Side chains at the interface of a minibinder and a VOC domain protein

The surface this binder covers combines a few strands, bearing both greasy and charged side chains, with neighboring loops, one rich in glycine and proline. It belongs to a VOC domain-containing protein from Betaproteobacteria, and the binder is a helical chain of 65 residues. All structures and outcomes here are computed predictions, untested by experiment.

Target sequence: MLPDLKLRHMGMFVWDIDKMAQFYQEVLGFLVTDKGFVRDHHVVFFSRDPKSHHQLVMETGRPPGSGPGYGLQQISFQVNDLKDLRLMHDLVSTRDDVTLIQTVDHGNSWSLYFRDPEVNRVEIYLDTPWHVEQPYLDMLDLTLSDEAIHQVTEQRLRDNPSRKPMQQWQHEMAERITLL

Starting binder: SLTEEVLKDPAMKKVLLKILKDEGDLDAEFQNDPDEFIKDFLKVMEKYDPAYLKQIEKEIEKQKQ

Co-folded model of the target and the binder:
């Protein structure tokens, strides 16, 4: 029997810790909670959760030639509603250090993707009212009203045999976790 | 430049997209406009990770043979 483990934080290597720390504070709302030195690498600790000293750690030493997706394929953050997703889309769209912006309908989430200043893939998303089997991907048009977005996704999922209400999927998952 | 060479050559575009998809790049997998994606991707990599571009250039040459 495994203990109850909680995923808490992750670390990333960066090329330019000052630039990256500033970006994650200004765009993703992190606070710096500590900084220091591990051998010859600078480290910076970040959190937005008062119960965690850090949710993110950056460390210098990302190698040249490491390419996009070094270490992790993406980092994801959740917002509460489409209003907040639009606000984030507008914010990142004004920045010169953000690239490759896309908006995606996953059926069980509405997502904004972009690349941070070191080309790491970042997702900002919210859950929809539905579950469908993943992978599922279609275009999200944030110029539509919230109601129209809801209707477009509902129509797309109508004939998907894996579709169920998100609350039902969550209840079923809670039962599976209880059996661990 | 590698960007100009790739954008002018349909075979190089196809090889580049395949390399990126094989490395698991989801933007390359699901892009709607290959020319715009390639232009933006290579421009970003040239600025931020030019050593990676050298590796990509060698891989394009290898796969074209």

Each mutant is made from the best design so far, the incumbent, and compared with it. Substitutions are always in the binder, and the residues they touch are the target's.

We begin with Leu26Glu, Phe41Ile and Asp49Thr. Leu26 rests on target Gln73 and Arg121, and Phe41 on Pro68. Asp49 touches Trp15 and Gly65 and hydrogen bonds to the backbone of Gly65 and Gly67. Per the model, this mutant probably impairs recognition of the target, and it is dropped. No reliable pose emerges. Losing a carboxylate suited to backbone amides may matter, but three contact residues change at once.

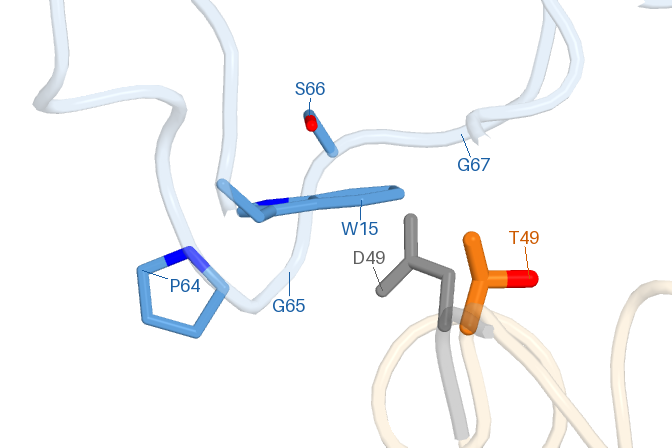
Asp49Thr beside target Trp15 and Pro64 to Gly67, with the old side chain gray, the new one orange and target residues blue. These views use one predicted model apiece and draw its polar contacts as dashes; the text counts only contacts that most of the models share.

Gln31Tyr and Phe37Tyr replace two residues with no steady target contact. For binding, the pair is predicted to be about neutral, so the incumbent stays. Both tyrosines reach target Leu100, and Tyr31 also meets Gln102. Binder Phe30 gains Met139, while Leu26 and Asp27 lose some packing, so gains and losses may cancel.

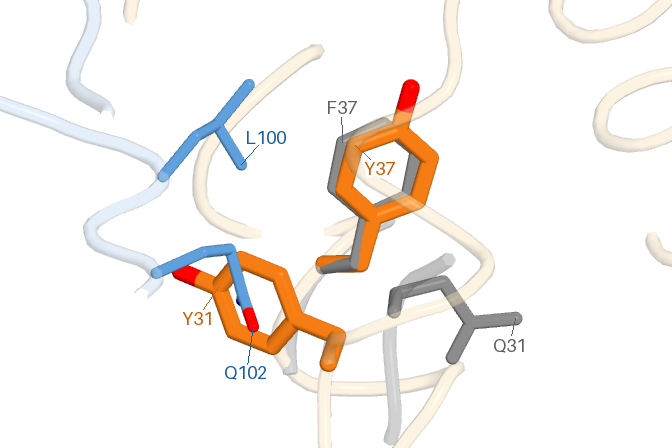
Gln31Tyr and Phe37Tyr near target Leu100 and Gln102, with the old binder laid onto the new pose.

Next come Asp25Gly, Leu26Ile and Glu57Asp. Asp25 forms a salt bridge with target Arg115, Leu26 lies against Gln73 and Arg121, and Glu57 has no steady partner. Relative to the incumbent, the computed association hardly changes, and the mutant is not kept. The pose shifts: Gly25 hydrogen bonds through its backbone to Gln73, Ile26 only grazes Arg115, and binder Asp27 loses its bridge to Arg115. Those salt bridges appear dispensable.

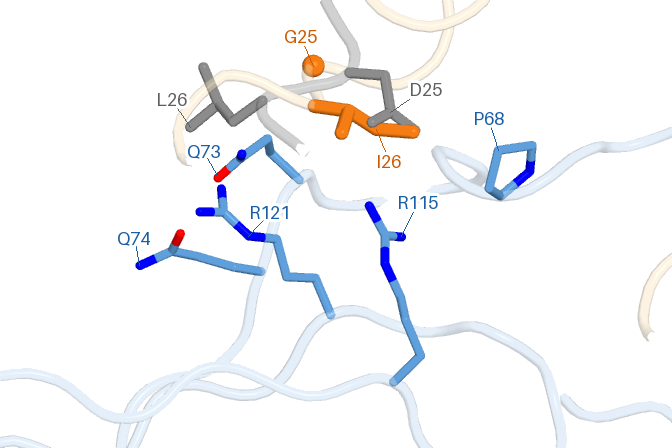
Asp25Gly and Leu26Ile among target Pro68, Gln73, Gln74, Arg115 and Arg121.

Gln31Arg changes a residue without steady contacts, while Tyr52Ile replaces a ring lying on target Gly65, Gly67 and Pro68. What is modeled here appears to impair binding, and it is discarded. The complex cannot be placed with confidence. A flat ring plausibly suits a glycine-rich loop better than a branched chain does, though the arginine could also be responsible.

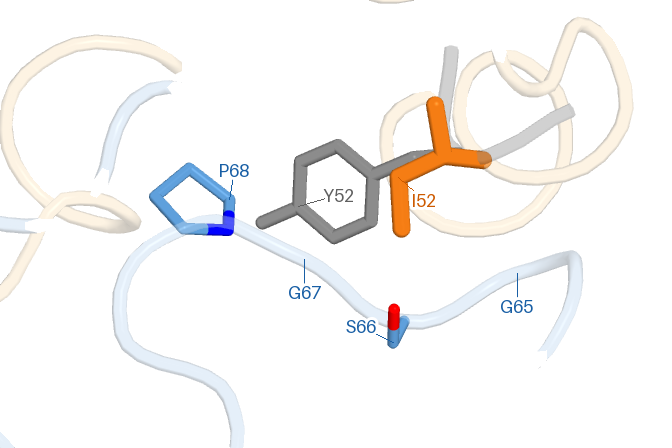
Tyr52Ile beside target Gly65, Ser66, Gly67 and Pro68.

Now take Gln31Phe with Tyr48Val. Gln31 still has no steady partner, and Tyr48 leans on target Val119. With these substitutions, the predicted association seems to improve greatly, and the mutant becomes the incumbent. Phe31 covers Leu100 and Gln102, Val48 sits against Trp15, and binder Met45 gains Gly67. Tyrosine reached the same patch from position 31 without a net gain, so the missing hydroxyl, the smaller residue at 48, or both may matter.

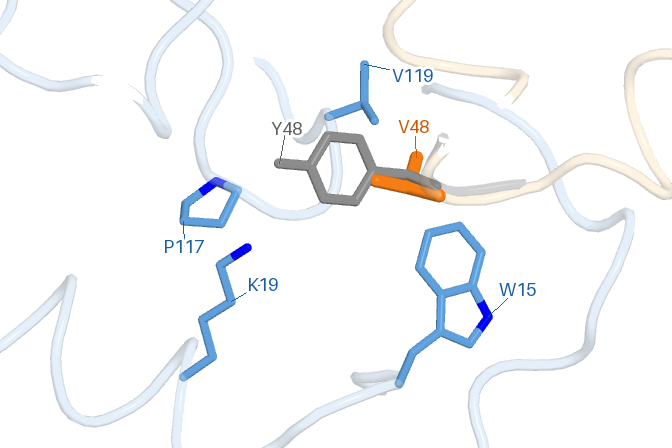
Tyr48Val among target Trp15, Lys19, Pro117 and Val119.

Val44Ile and Tyr52Leu alter a valine touching target Thr99 and Val119 and the ring on the glycine-rich loop. Per the model, they probably impair recognition severely, and neither is kept. No dependable pose is found. Both aliphatic replacements of Tyr52 accompany a loss, which suggests a need for the ring, but isoleucine may also crowd position 44.

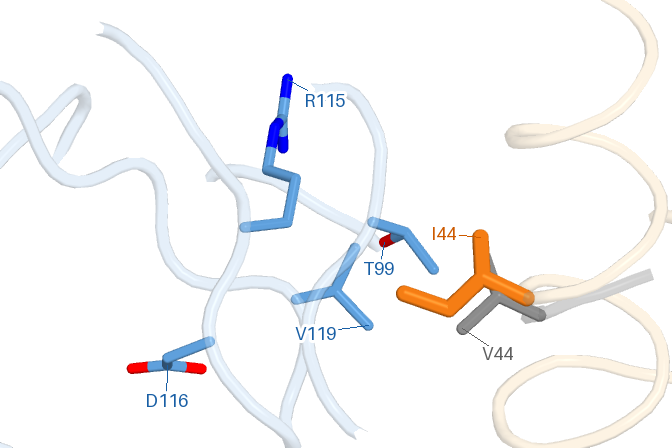
Val44Ile near target Thr99, Arg115, Asp116 and Val119.

Phe31Leu and Val44Thr change the contacts with target Leu100 and Gln102 and with Thr99 and Val119, respectively. For binding, the combination is predicted to be detrimental, so it is set aside. Leu31 only brushes Gln102, Thr44 scarcely meets its two partners, and binder Met45 loses Gly67. Leucine probably covers less than the ring, and threonine brings a hydroxyl to a partly greasy spot.

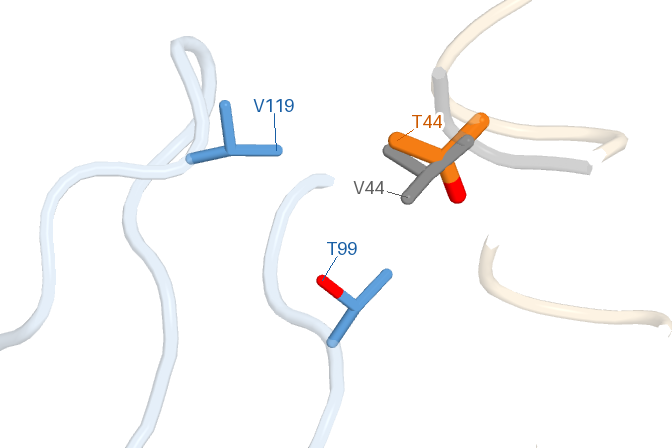
Val44Thr beside target Thr99 and Val119.

Consider Gly24Ala, Phe37Met and Val44Ala. Gly24 grazes target Gln73, Phe37 by now rests on Leu100, and Val44 touches Thr99 and Val119. Relative to the incumbent, the modeled association strengthens, and all three are carried forward. Ala24 meets Pro68 and hydrogen bonds through its backbone to Arg115, Met37 keeps Leu100, and Ala44 keeps Thr99. Binder Leu26 gains Leu100 and Arg115, and Asp25 gains a hydrogen bond to Gln73, although two salt bridges go. Smaller side chains at 37 and 44 may let the binder settle, but no substitution is isolated.

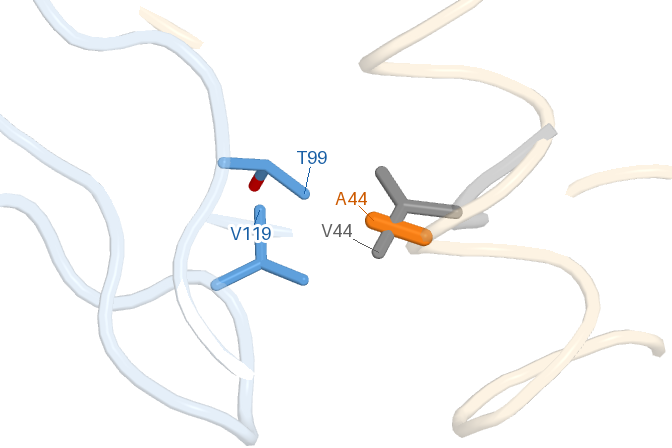
Val44Ala beside target Thr99 and Val119.

Phe30Met and Asp40Gln follow. Phe30 touches target Leu137 and hydrogen bonds through its backbone to Gln102. Asp40 touches Thr99 and Leu100, bonding to the backbone of the latter. The modeled pair appears to enhance binding, giving a new incumbent. Met30 keeps the old contacts and adds Val104 and Met139, while Gln40 retains Leu100 and its hydrogen bond. A flexible chain may fit this hydrophobic patch better, and a neutral amide may be easier to bury than a charge.

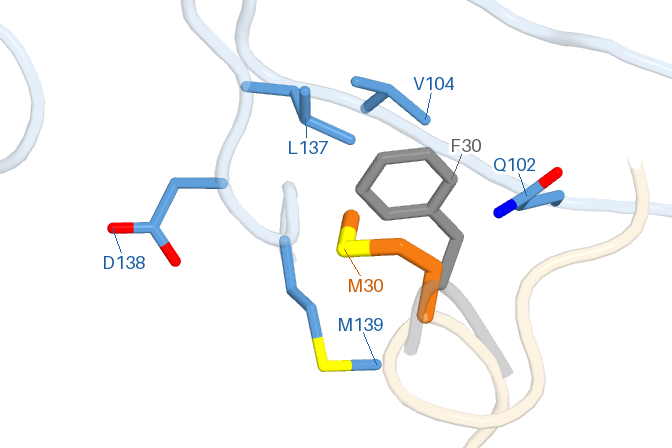
Phe30Met among target Gln102, Val104, Leu137, Asp138 and Met139.

Asn32Ser and Val48Asn replace a residue that skims target Met139 and one that rests on Trp15. With them, the predicted association seems to deteriorate, and the incumbent stands. Ser32 still skims Met139, and Asn48 keeps Trp15 while adding a hydrogen bond to the Pro117 backbone. That bond may not repay the cost of stripping water from an amide.

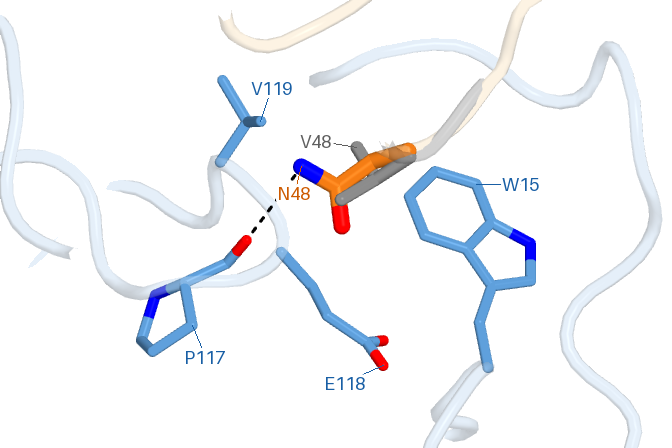
Val48Asn near target Trp15, Pro117, Glu118 and Val119.

Leu26Gln, Met30Asn and Phe31Tyr all fall in one binder loop. Leu26 touches target Leu100 and Arg115, Met30 spans Val104, Leu137 and Met139, and Phe31 covers Leu100 and Gln102. Per the model, the mutant probably impairs recognition, and it is dropped. Gln26 has no steady contact, Asn30 keeps only Leu137, and Tyr31 only Gln102. Salt bridges to both target arginines return, but apparently cannot replace the hydrophobic packing.

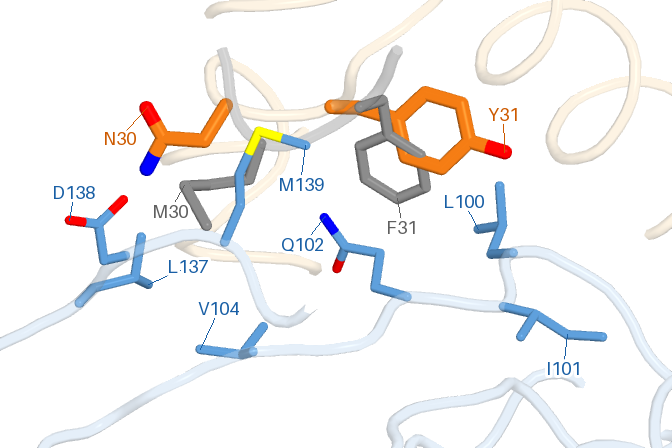
Met30Asn and Phe31Tyr near target Leu100 to Gln102, Val104 and Leu137 to Met139.

Asp25Gly is next paired with Glu29Ser. Asp25 now hydrogen bonds to target Gln73 and holds Arg121 by a salt bridge and a backbone hydrogen bond, while Glu29 grazes Met139. For binding, the pair is predicted to be roughly neutral, and it is not adopted. Gly25 keeps the backbone bond, and Ser29 has no steady contact. Again the carboxylate seems to add little, perhaps because water competes for its partners.

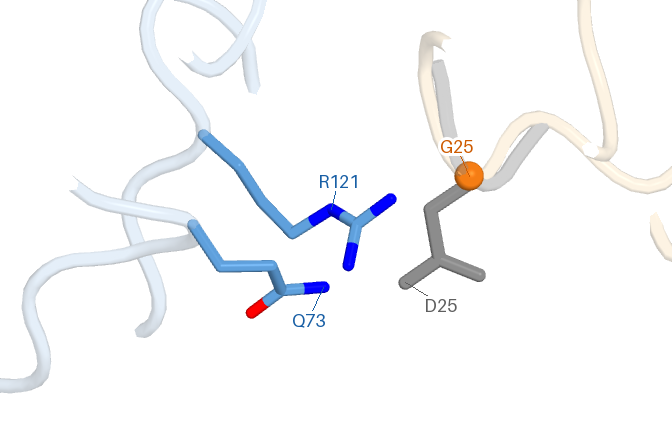
Asp25Gly beside target Gln73 and Arg121.

Another mutant joins Asp25Gly, removing the same side chain from target Gln73 and Arg121, to Leu42Phe, at a position without steady target contact. Relative to the incumbent, the computed association weakens sharply, and the mutant is discarded. No trustworthy pose remains. Since Gly25 was tolerated twice, suspicion falls on Phe42, which might disturb the binder's own helical packing. The contacts cannot settle this.

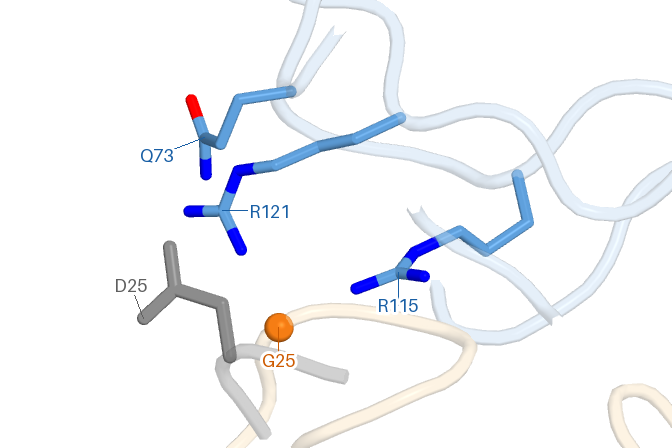
Asp25Gly near target Gln73, Arg115 and Arg121, with the mutant laid onto the earlier design's pose.

Leu26Gln returns with Asp49Leu. Leu26 lies on target Leu100 and Arg115, while Asp49 touches Trp15 and hydrogen bonds to the backbone of Gly65, Ser66 and Gly67. The modeled pair appears to impair binding severely and is not retained. The pose becomes uncertain. Leucine cannot make those hydrogen bonds, a likely cost, although Gln26 also featured in an earlier loss.

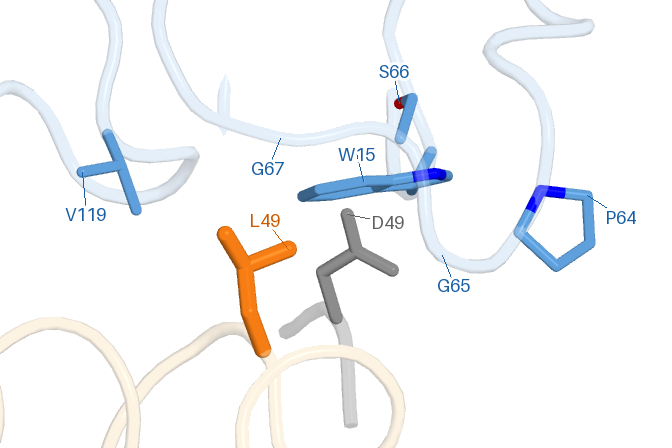
Asp49Leu near target Trp15, Pro64 to Gly67 and Val119.

Ala24Leu and Ala44Leu enlarge two alanines. Ala24 touches target Pro68 and bonds through its backbone to Arg115, and Ala44 now only brushes Thr99 and Val119. With both leucines, the predicted association seems to deteriorate greatly, so the incumbent stays. Leu24 keeps the same contacts and Leu44 presses on both neighbors. However, binder Asp25 and Met30 lose hydrogen bonds to Gln73 and Gln102, and Leu26 leaves Arg115. The added bulk may prop the surfaces apart.

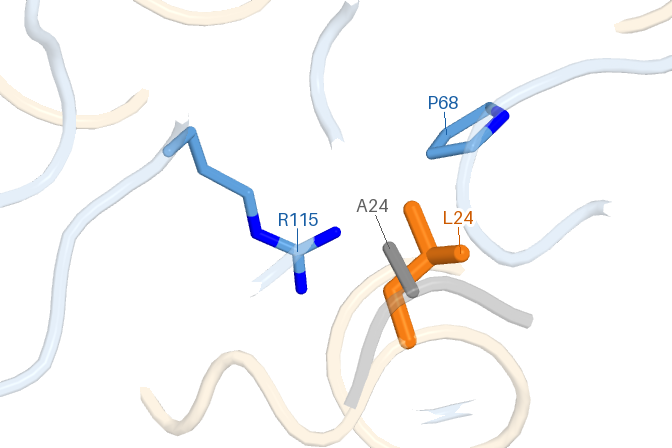
Ala24Leu beside target Pro68 and Arg115.

The best design overall carries Gly24Ala, Phe30Met, Gln31Phe, Phe37Met, Asp40Gln, Val44Ala and Tyr48Val. It is predicted to bind far better than the starting binder, with a confidently modeled interface.

Final binder: SLTEEVLKDPAMKKVLLKILKDEADLDAEMFNDPDEMIKQFLKAMEKVDPAYLKQIEKEIEKQKQ

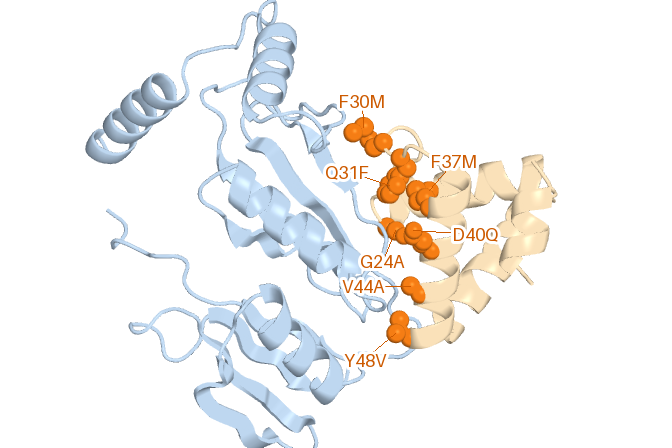
The final complex, with the target pale blue, the binder pale orange and side chains that differ from the start as orange spheres.

What does this target want? Remembering that substitutions were tested in groups, the predictions favor hydrophobic cover around target Leu100, from binder Leu26, Phe31 and Met37, with Gln40 bonding to its backbone. They favor a flexible nonpolar chain at 30 for target Val104, Leu137 and Met139. At the glycine-rich loop, they favor keeping Asp49 for backbone hydrogen bonds and Tyr52 as a flat ring, with Phe41 and Met45 packing alongside. Positions 24 and 44 seem best as alanine, and 48 as a small hydrophobic residue against target Trp15.

The predictions disfavor polar residues at 26, 30 and 48, bulk at 24 and 44, and probably a ring at 42. Salt bridges to target Arg115 and Arg121 appear optional, and a poor trade for close nonpolar packing.